The target is the K Homology domain-containing protein from unclassified Candidatus Omnitrophota.

Target sequence: MDNLKISVLLERDDFKMEIIGRDARNIRCFEQETGVKVVIDDTPQRVFLVGTDLPSLENARRIMEKLVRDKKITEAKIKEYKKLCSE

Starting nanobody sequence: QVQLQESGGGLVQAGGSLRLTCALSERTSGIFSLGWFRQPPGKEREFVASLYWSVGITHYTDSVKGRFTISRDNAENTLYLQMNSLKTEDTAVYYCAAGSYVPSSDEGYVDYWGQGTQVTVSS

Predicted complex (target, then binder):
Amino acid sequence: MDNLKISVLLERDDFKMEIIGRDARNIRCFEQETGVKVVIDDTPQRVFLVGTDLPSLENARRIMEKLVRDKKITEAKIKEYKKLCSE
Amino acid sequence: QVQLQESGGGLVQAGGSLRLTCALSERTSGIFSLGWFRQPPGKEREFVASLYWSVGITHYTDSVKGRFTISRDNAENTLYLQMNSLKTEDTAVYYCAAGSYVPSSDEGYVDYWGQGTQVTVSS
């Protein structure tokens, strides 16, 4: 079973800190709710989503794109967008 | 595959200093944060310090604040821990840690670990 990796475009690299959140609360919530892993490094203006299941990965990408568009991330918004994108 | 190799441990008298080094095998995908943990004899591994590599933001556990300094050398792919005013309570195996994030509250989210280097502080 091979891992799949897709990217999400960021407007700015400093948004990586918002994706992570205080003591990683946002990124942990996102991974728990979506079932995919979020991979962050110094690649300019991108974060990556990694998983083994294409539907879950596409769902996670849609959720992350909405969060990035909002430019503010909370656990509540992650759960809201999970519910919205599962339809 | 990323490999982390610690060095610089050893035996030192209380009040002394040591500098730990963690060499990363490559400039790496999936690493945005690095840090140090330690495991005292007979105790669970505990957070010491972390650094977000590209932005330089640092975090320290209370017991080492003011005595330890985490830093990095981007050109050498190297993380450092400068330990000053060492106490016998600092005796532990020190581990380098790395990943997309290195949270102080849960080491289970660390993606990469080094093998550890022993620091022994004698009175």
């Amino acid at each position: 079973m091979d891992n799949l990796k897709i990217s999400v475009l960021l407007e700015r690299d400093d948004f990586k800190m918002e994706i992570i959140g205080r003591d990683a609360r946002n990124i942990r919530c996102f991974e728990q709710e979506t079932g995919v892993k979020v991979v962050i490094d110094d690649t300019p203006q991108r974060v990556f989503l990694v998983g083994t299941d294409l539907p879950s990965l596409e769902n996670a990408r849609r959720i992350m794109e909405k969060l990035v568009r909002d430019k503010k991330i909370t656990e509540a918004k992650i759960k809201e967008y999970k519910k919205l994108c599962s339809e | 595959q990323v490999q982390l190799q610690e060095s610089g441990g050893g035996l030192v008298q209380a009040g002394g200093s040591l500098r730990l080094t963690c060499a990363l095998s490559e400039r790496t995908s999936g690493i945005f944060s690095l840090g140090w943990f330690r495991q005292p004899p007979g105790k669970e591994r505990e957070f010491v310090a972390s650094l977000y590599w590209s932005v330089g933001i640092t975090h320290y556990t209370d017991s080492v604040k003011g005595r330890f300094t985490i830093s990095r050398d981007n050109a050498e792919n190297t993380l450092y821990l400068q330990m000053n005013s060492l106490k016998t309570e600092d005796t532990a195996v020190y581990y380098c840690a790395a990943g997309s994030y290195v949270p102080s509250s849960d080491e289970g989210y660390v993606d990469y670990w080094g093998q550890g280097t022993q620091v022994t502080v004698s009175s």

Residues are numbered sequentially along each chain. Every structure and every outcome below is computed: a structure prediction model's view of the interface, not a laboratory assay, decides how each variant ranks.

### S54T + I57A + Y101Q

Introducing S54T + I57A + Y101Q into the starting design, the first incumbent, is predicted to lower binding to the target by a large margin. In the incumbent, the binder's Tyr101, in CDR3, lies against the target's Ile20, Ala24, Ile27 and Arg28 and hydrogen-bonds to Glu31. Ser54 and Ile57, in CDR2, make only marginal contact with Asp42 and Met17. The model finds no reliable placement for the variant. A likely contributor is the loss of the aromatic ring at 101, since glutamine is polar and offers less to a largely apolar surface. The incumbent stays.

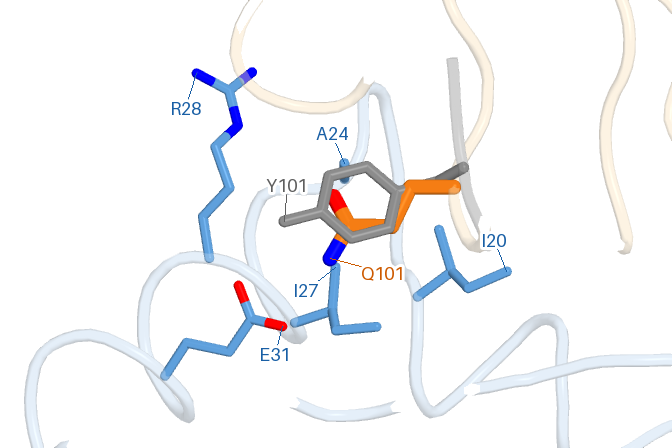
Y101Q laid onto the earlier design's pose, with the old side chain in gray, the new one in orange and the target's Ile20, Ala24, Ile27, Arg28 and Glu31 in blue. Throughout, dashed lines are the polar contacts of just the one model drawn; the text follows the consensus of the predictions, so the two can differ.

### Y52K + Y101E + D111Y

Put simply, Y52K + Y101E + D111Y is predicted to make this binder stick to the target much less tightly. Before the edits, Tyr52 in CDR2 packs against the target's Met17 and Ile20, Tyr101 covers the neighboring helical surface, and Asp111 in CDR3 forms a salt bridge with Lys37. Afterwards the interface is no longer confidently resolved. The edits plausibly hurt by placing charges where aromatic rings met apolar residues, while tyrosine at 111 cannot replace the lost charge. Their separate shares are unknown, and the incumbent is unchanged.

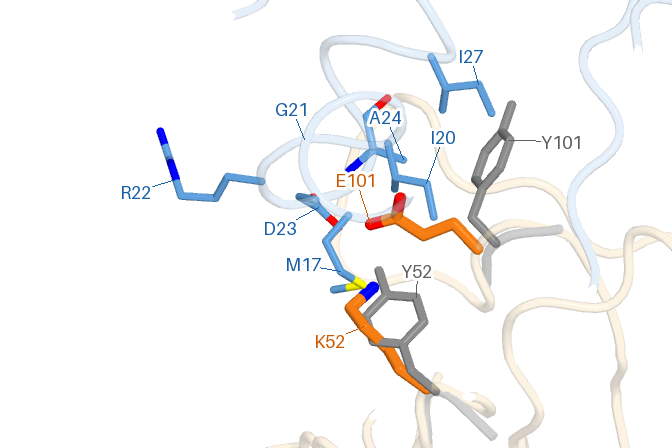
Y101E and Y52K laid onto the earlier design's pose, near the target's Met17, Ile20, Ala24 and Ile27.

### S29R + S100R + Y101G

For binding to the target, S29R + S100R + Y101G is predicted to be strongly detrimental. The binder's Ser29, in CDR1, sits at the edge of the interface near Asp41. In CDR3, the Ser100 side chain hydrogen-bonds to the backbone of the target's Ile40 and also packs on that residue. The model does not settle on a dependable pose for the variant. One inference is that glycine at 101 removes the whole aromatic side chain, although the two arginines may matter as well. The incumbent is retained.

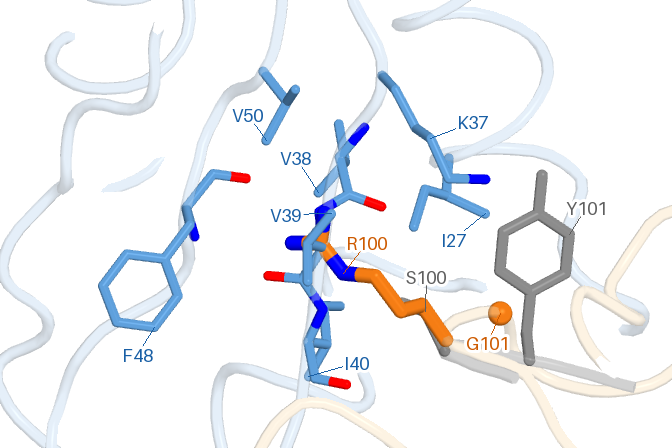
S100R and Y101G laid onto the earlier design's pose, with the target's Ile27, Val38, Val39 and Ile40 among the residues drawn.

### P103G + S104A + S105G

Applied to the incumbent, P103G + S104A + S105G strongly disfavors binding, according to the prediction. All three positions lie in CDR3. Pro103 packs on the target's Asp23 and Ala24, Ser104 hydrogen-bonds to Asp23 through both backbone and side chain, and Ser105 hydrogen-bonds to Asp23 and Arg28. With the edits, the binding pose becomes uncertain. The probable cost is the loss of polar side chains facing charged target residues, together with proline's packing surface. The starting design remains the incumbent.

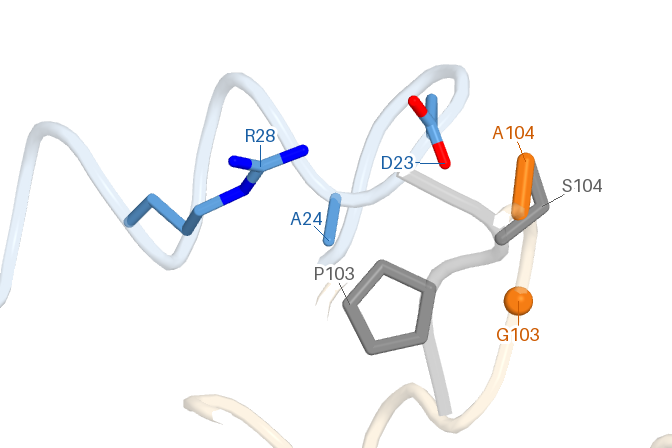
P103G and S104A laid onto the earlier design's pose, beside the target's Asp23, Ala24 and Arg28.

### S29R + G30D + Y101F

If S29R + G30D + Y101F goes ahead, the incumbent is predicted to remain by far the better binder of the target. Gly30 in CDR1 makes a backbone hydrogen bond to the target's Asp41, with Ser29 close by. Tyr101 contributes its ring and a hydrogen bond to Glu31; phenylalanine keeps the ring but loses the hydroxyl. No trustworthy interface emerges for the variant. Aspartate at 30 may be unfavorable because it brings a negative charge close to Asp41, but the combination does not isolate that effect. Nothing is carried forward.

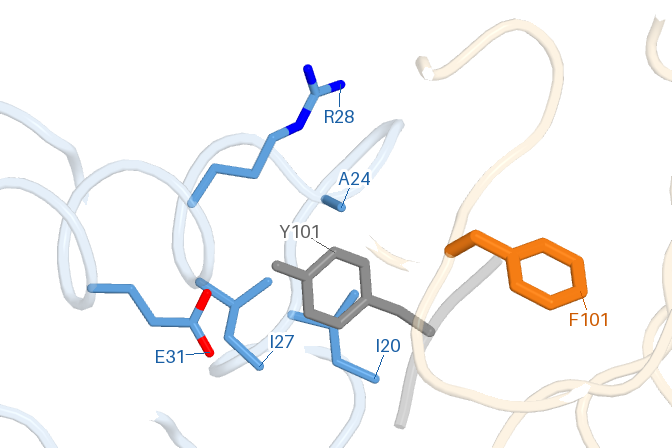
Y101F laid onto the earlier design's pose, facing the target's Ile20, Ala24, Ile27, Arg28 and Glu31.

### F32I + Y52F + D106E

The F32I + Y52F + D106E variant is predicted to engage the target far less strongly than the incumbent does. Phe32, in CDR1, packs on the target's Lys16, Met17, Ile20, Ile40 and Asp41. Tyr52 covers Met17 and Ile20, while Asp106 in CDR3 only grazes Arg28. The variant's contacts cannot be assigned with confidence. Isoleucine is apolar but lacks phenylalanine's flat aromatic ring, which may leave this broad patch less well covered. The other two edits are more conservative, yet their effects are not separated here. The incumbent stands.

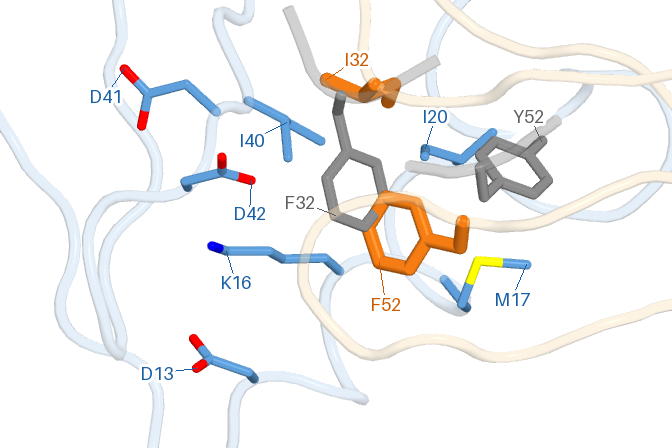
F32I and Y52F near the target's Lys16, Met17, Ile20, Ile40 and Asp41.

### Y52W + S100A + S105W

Introducing Y52W + S100A + S105W is predicted to lower binding to the target substantially. Tyr52 packs on the target's Met17 and Ile20, Ser100 bonds to the backbone of Ile40, and Ser105 bonds to Asp23 and Arg28. After the edits, the model has no firm placement for the binder. Alanine at 100 cannot form the side-chain hydrogen bond, and this is a plausible part of the loss. Two bulky tryptophans arrive at the same time, so the cause remains shared. The incumbent does not change.

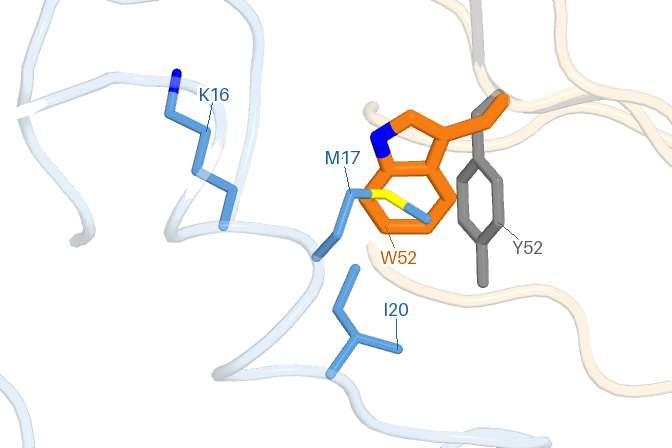
Y52W laid onto the earlier design's pose, against the target's Lys16, Met17 and Ile20.

### F32Y + S104Q + Y109G

Put simply, F32Y + S104Q + Y109G is predicted to make this binder stick to the target much more tightly. Tyr32 still packs on the target's Lys16, Ile20, Ile40 and Asp41, but no longer on Met17. Gln104 keeps the backbone hydrogen bond to Asp23 while the side-chain bond disappears. Tyr109 in CDR3 packed on Arg28; Gly109 has no steady target contact. These listed contacts shrink rather than grow, so they do not explain the large gain. All three edits are carried forward in the new incumbent.

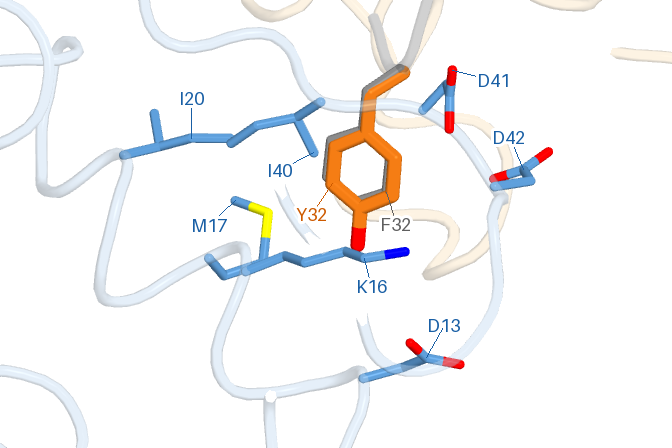
F32Y near the target's Lys16, Met17, Ile20, Ile40 and Asp41.

### S29V + G30N + Y52N

For binding to the target, S29V + G30N + Y52N is predicted to be severely detrimental. In the new incumbent, Ser29 lies at the margin near the target's Lys5 and Asp41, Gly30 keeps its backbone bond to Asp41, and Tyr52 still packs on Met17 and Ile20. The variant yields no convincing pose. Asparagine at 52 is smaller and more polar than tyrosine, so it probably suits the apolar pair poorly. The CDR1 edits may also contribute. The incumbent keeps Ser29, Gly30 and Tyr52.

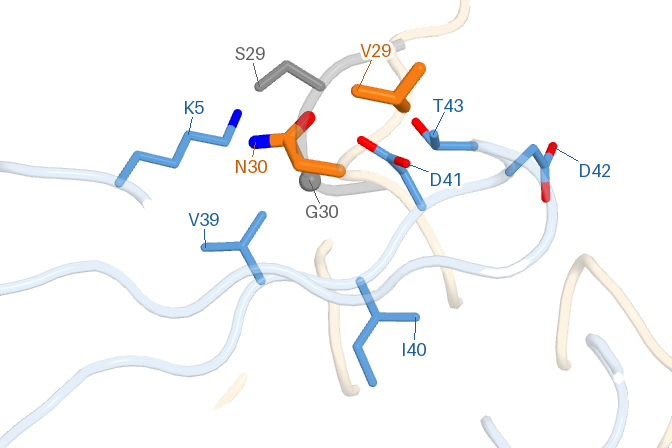
G30N and S29V laid onto the earlier design's pose, near the target's Lys5, Ile40, Asp41 and Asp42.

### Y32F + S100G + Y101P

Applied to the incumbent, Y32F + S100G + Y101P is predicted to disfavor binding heavily. Tyr32 packs on the target's Lys16, Ile20, Ile40 and Asp41. Ser100 touches Val39 and Ile40 while bonding to the latter's backbone, and Tyr101 retains its helical contacts and its bond to Glu31. With all three replaced, the predicted interface loses its certainty. Glycine removes the hydrogen-bonding side chain at 100 and proline removes the ring at 101, so either loss could plausibly contribute. The incumbent is kept.

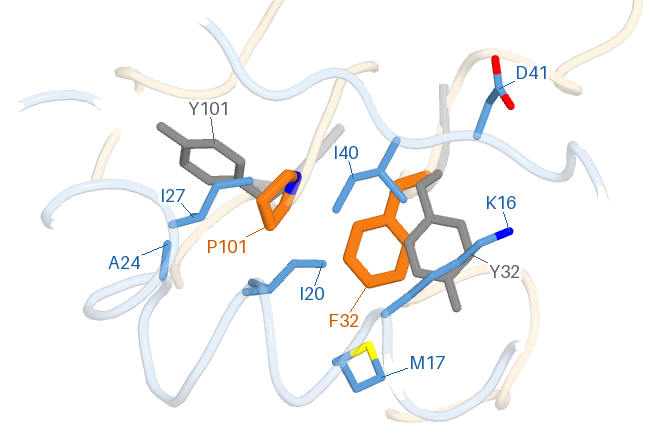
Y101P and Y32F laid onto the earlier design's pose, with the target's Lys16, Ile20, Ala24, Ile27 and Ile40 among the residues drawn.

### G30P + Y32W + D106N

If G30P + Y32W + D106N goes ahead, the incumbent is expected to be the better binder of the target by a wide margin. Gly30 supplies a backbone hydrogen bond to Asp41, Tyr32 packs nearby, and Asp106 now forms a salt bridge with the target's Arg28. The variant's arrangement is not confidently predicted. Asparagine is neutral and cannot preserve that salt bridge, which offers one possible reason. Proline and tryptophan alter CDR1 simultaneously, so the blame cannot be divided. The incumbent is untouched.

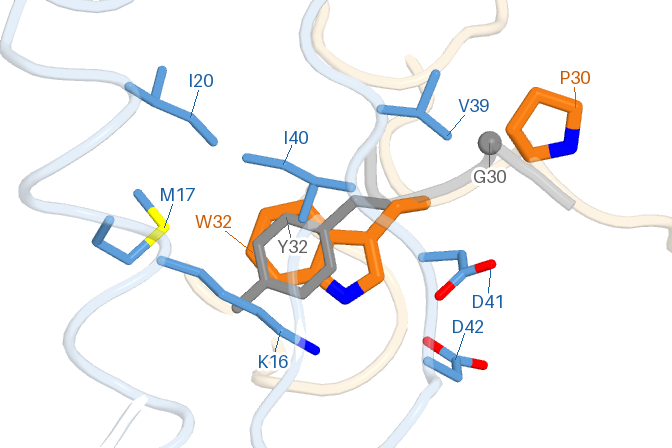
Y32W and G30P near the target's Lys16, Ile20, Ile40 and Asp41.

### T28H + Y52L + Y101K

The T28H + Y52L + Y101K variant is predicted to engage the target far less strongly than the incumbent does. Thr28, in CDR1, has only slight contact with the target's Asp41. Tyr52 packs on Met17 and Ile20, and Tyr101 on Ile20, Ala24, Ile27 and Arg28. None of the replacements has a contact that can be read reliably. Lysine at 101 probably fits badly because it exchanges an aromatic ring for a positive charge, with Arg28 already nearby. The incumbent holds.

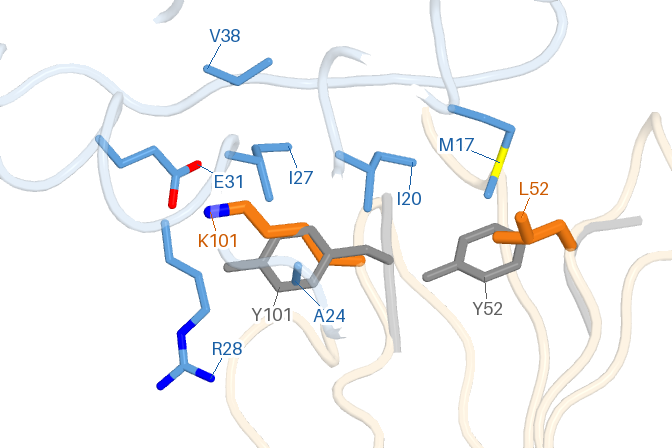
Y101K and Y52L laid onto the earlier design's pose, near the target's Met17, Ile20, Ala24, Ile27 and Arg28.

### Y52F + S100G + Y101P

Introducing Y52F + S100G + Y101P is predicted to lower binding to the target greatly. Phe52 retains an aromatic ring for the Met17 and Ile20 patch, losing only tyrosine's hydroxyl. Gly100 and Pro101, however, replace the serine that bonds to Ile40's backbone and the tyrosine that packs along the target's helices. The resulting pose is too uncertain to interpret in detail. The paired CDR3 losses are the more plausible source of trouble, though the variant does not test them separately. The incumbent remains.

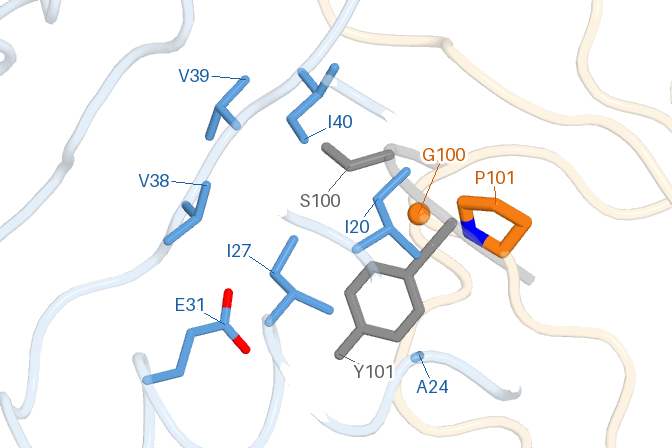
Y101P and S100G laid onto the earlier design's pose, around the target's Ile20, Ala24, Ile27, Val39 and Ile40.

### G30W + S54A + Y101R

Put simply, G30W + S54A + Y101R is predicted to make this binder stick to the target much less tightly. Gly30 bonds through its backbone to the target's Asp41, Ser54 now hydrogen-bonds to Asp42, and Tyr101 packs on the helical surface. The model cannot place the variant securely. Arginine at 101 puts a second positive charge near Arg28 in place of the ring, a likely disadvantage. Alanine also removes the polar group at 54. The incumbent still carries Gly30, Ser54 and Tyr101.

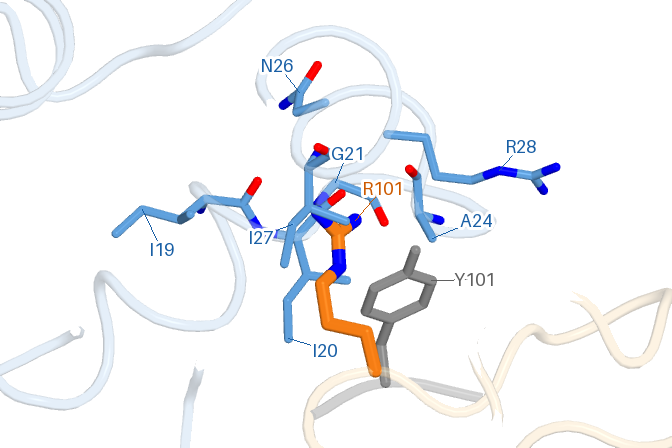
Y101R laid onto the earlier design's pose, near the target's Ile20, Ala24, Ile27 and Arg28.

### Y32F + Y52F + P103L

For binding to the target, Y32F + Y52F + P103L is predicted to be beneficial, a clear gain. Phe32 regains packing on Met17, and its backbone hydrogen-bonds with that of Ile40. Phe52 preserves the packing on Met17 and Ile20, while Leu103 packs on Asp23 and Ala24, where Pro103 had only light contact. Ser105 also gains contact with Asp23. Against this, Tyr101 loses Arg28 and Glu31, and Gln104 loses its bond to Asp23. Greater apolar coverage may outweigh these losses. All three edits enter the new incumbent.

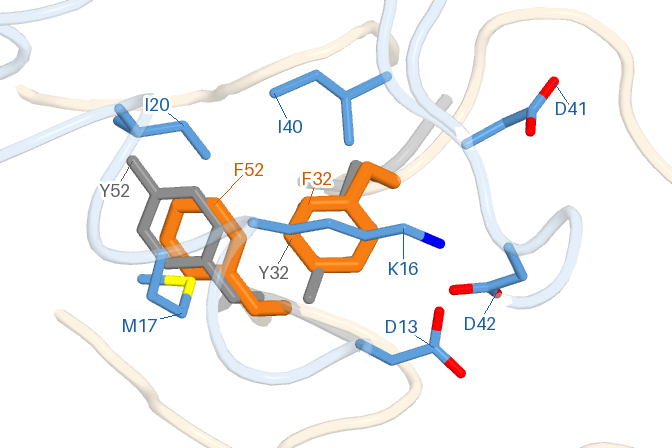
Y32F and Y52F near the target's Lys16, Met17, Ile20, Ile40 and Asp41.

### G30P + I31L + Y101L

Applied to the incumbent, G30P + I31L + Y101L is predicted to disfavor binding by a large margin. Gly30 bonds through its backbone to Asp41, Ile31 in CDR1 lightly touches Ile40, Asp41 and Asp42, and Tyr101 packs on Ile20, Ala24 and Ile27. The variant has no well-supported pose. Leucine at 101 is apolar but not aromatic, so the lost ring may matter; proline at 30 is another candidate. The incumbent is retained.

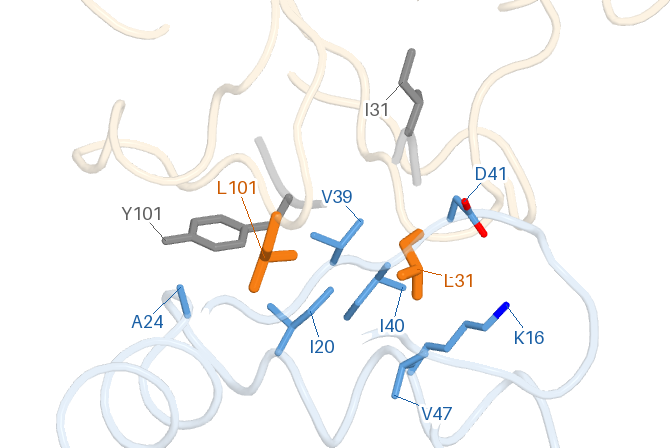
Y101L and I31L laid onto the earlier design's pose, near the target's Ile20, Ala24, Ile40 and Asp41.

### What this target favors in a binder

The overall best is the incumbent carrying Y52F + P103L + S104Q + Y109G relative to the start, with Phe32 restored. It is predicted to bind far better than the starting design.

Final nanobody sequence: QVQLQESGGGLVQAGGSLRLTCALSERTSGIFSLGWFRQPPGKEREFVASLFWSVGITHYTDSVKGRFTISRDNAENTLYLQMNSLKTEDTAVYYCAAGSYVLQSDEGGVDYWGQGTQVTVSS

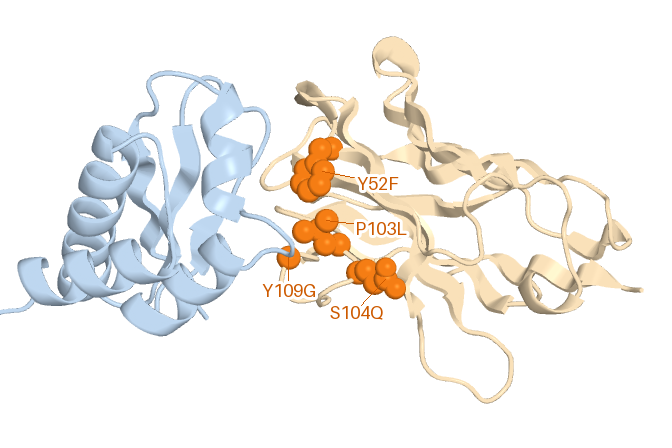
The whole final complex, with the target in pale blue, the binder in pale orange and the side chains that differ from the start as orange spheres.

The predictions favor aromatic residues at 32 and 52 over the target's Met17 and Ile20. Phenylalanine and tyrosine both appear at these positions in successful designs, whereas the variants with tryptophan, or with the polar or aliphatic replacements tried, fare poorly. Tyr101 is best kept against Ile20, Ala24 and Ile27: every variant replacing it loses, even with phenylalanine, although other edits always accompany the change. Its bond to Glu31 appears dispensable, since the final design lacks it.

Around this apolar core, the predictions favor retaining Gly30 near Asp41, Ser100 for the backbone of Ile40, and Ser105 beside Asp23. Acidic residues at 106 and 111 suit Arg28 and Lys37, respectively. Leucine at 103 is compatible with packing on Asp23 and Ala24, while glutamine at 104 and glycine at 109 are tolerated within the best design. What to avoid is charge in place of the core aromatics, and loss of the small polar side chain at 100. Because the edits were tested in groups, these remain guides to promising combinations, not proven effects of single residues.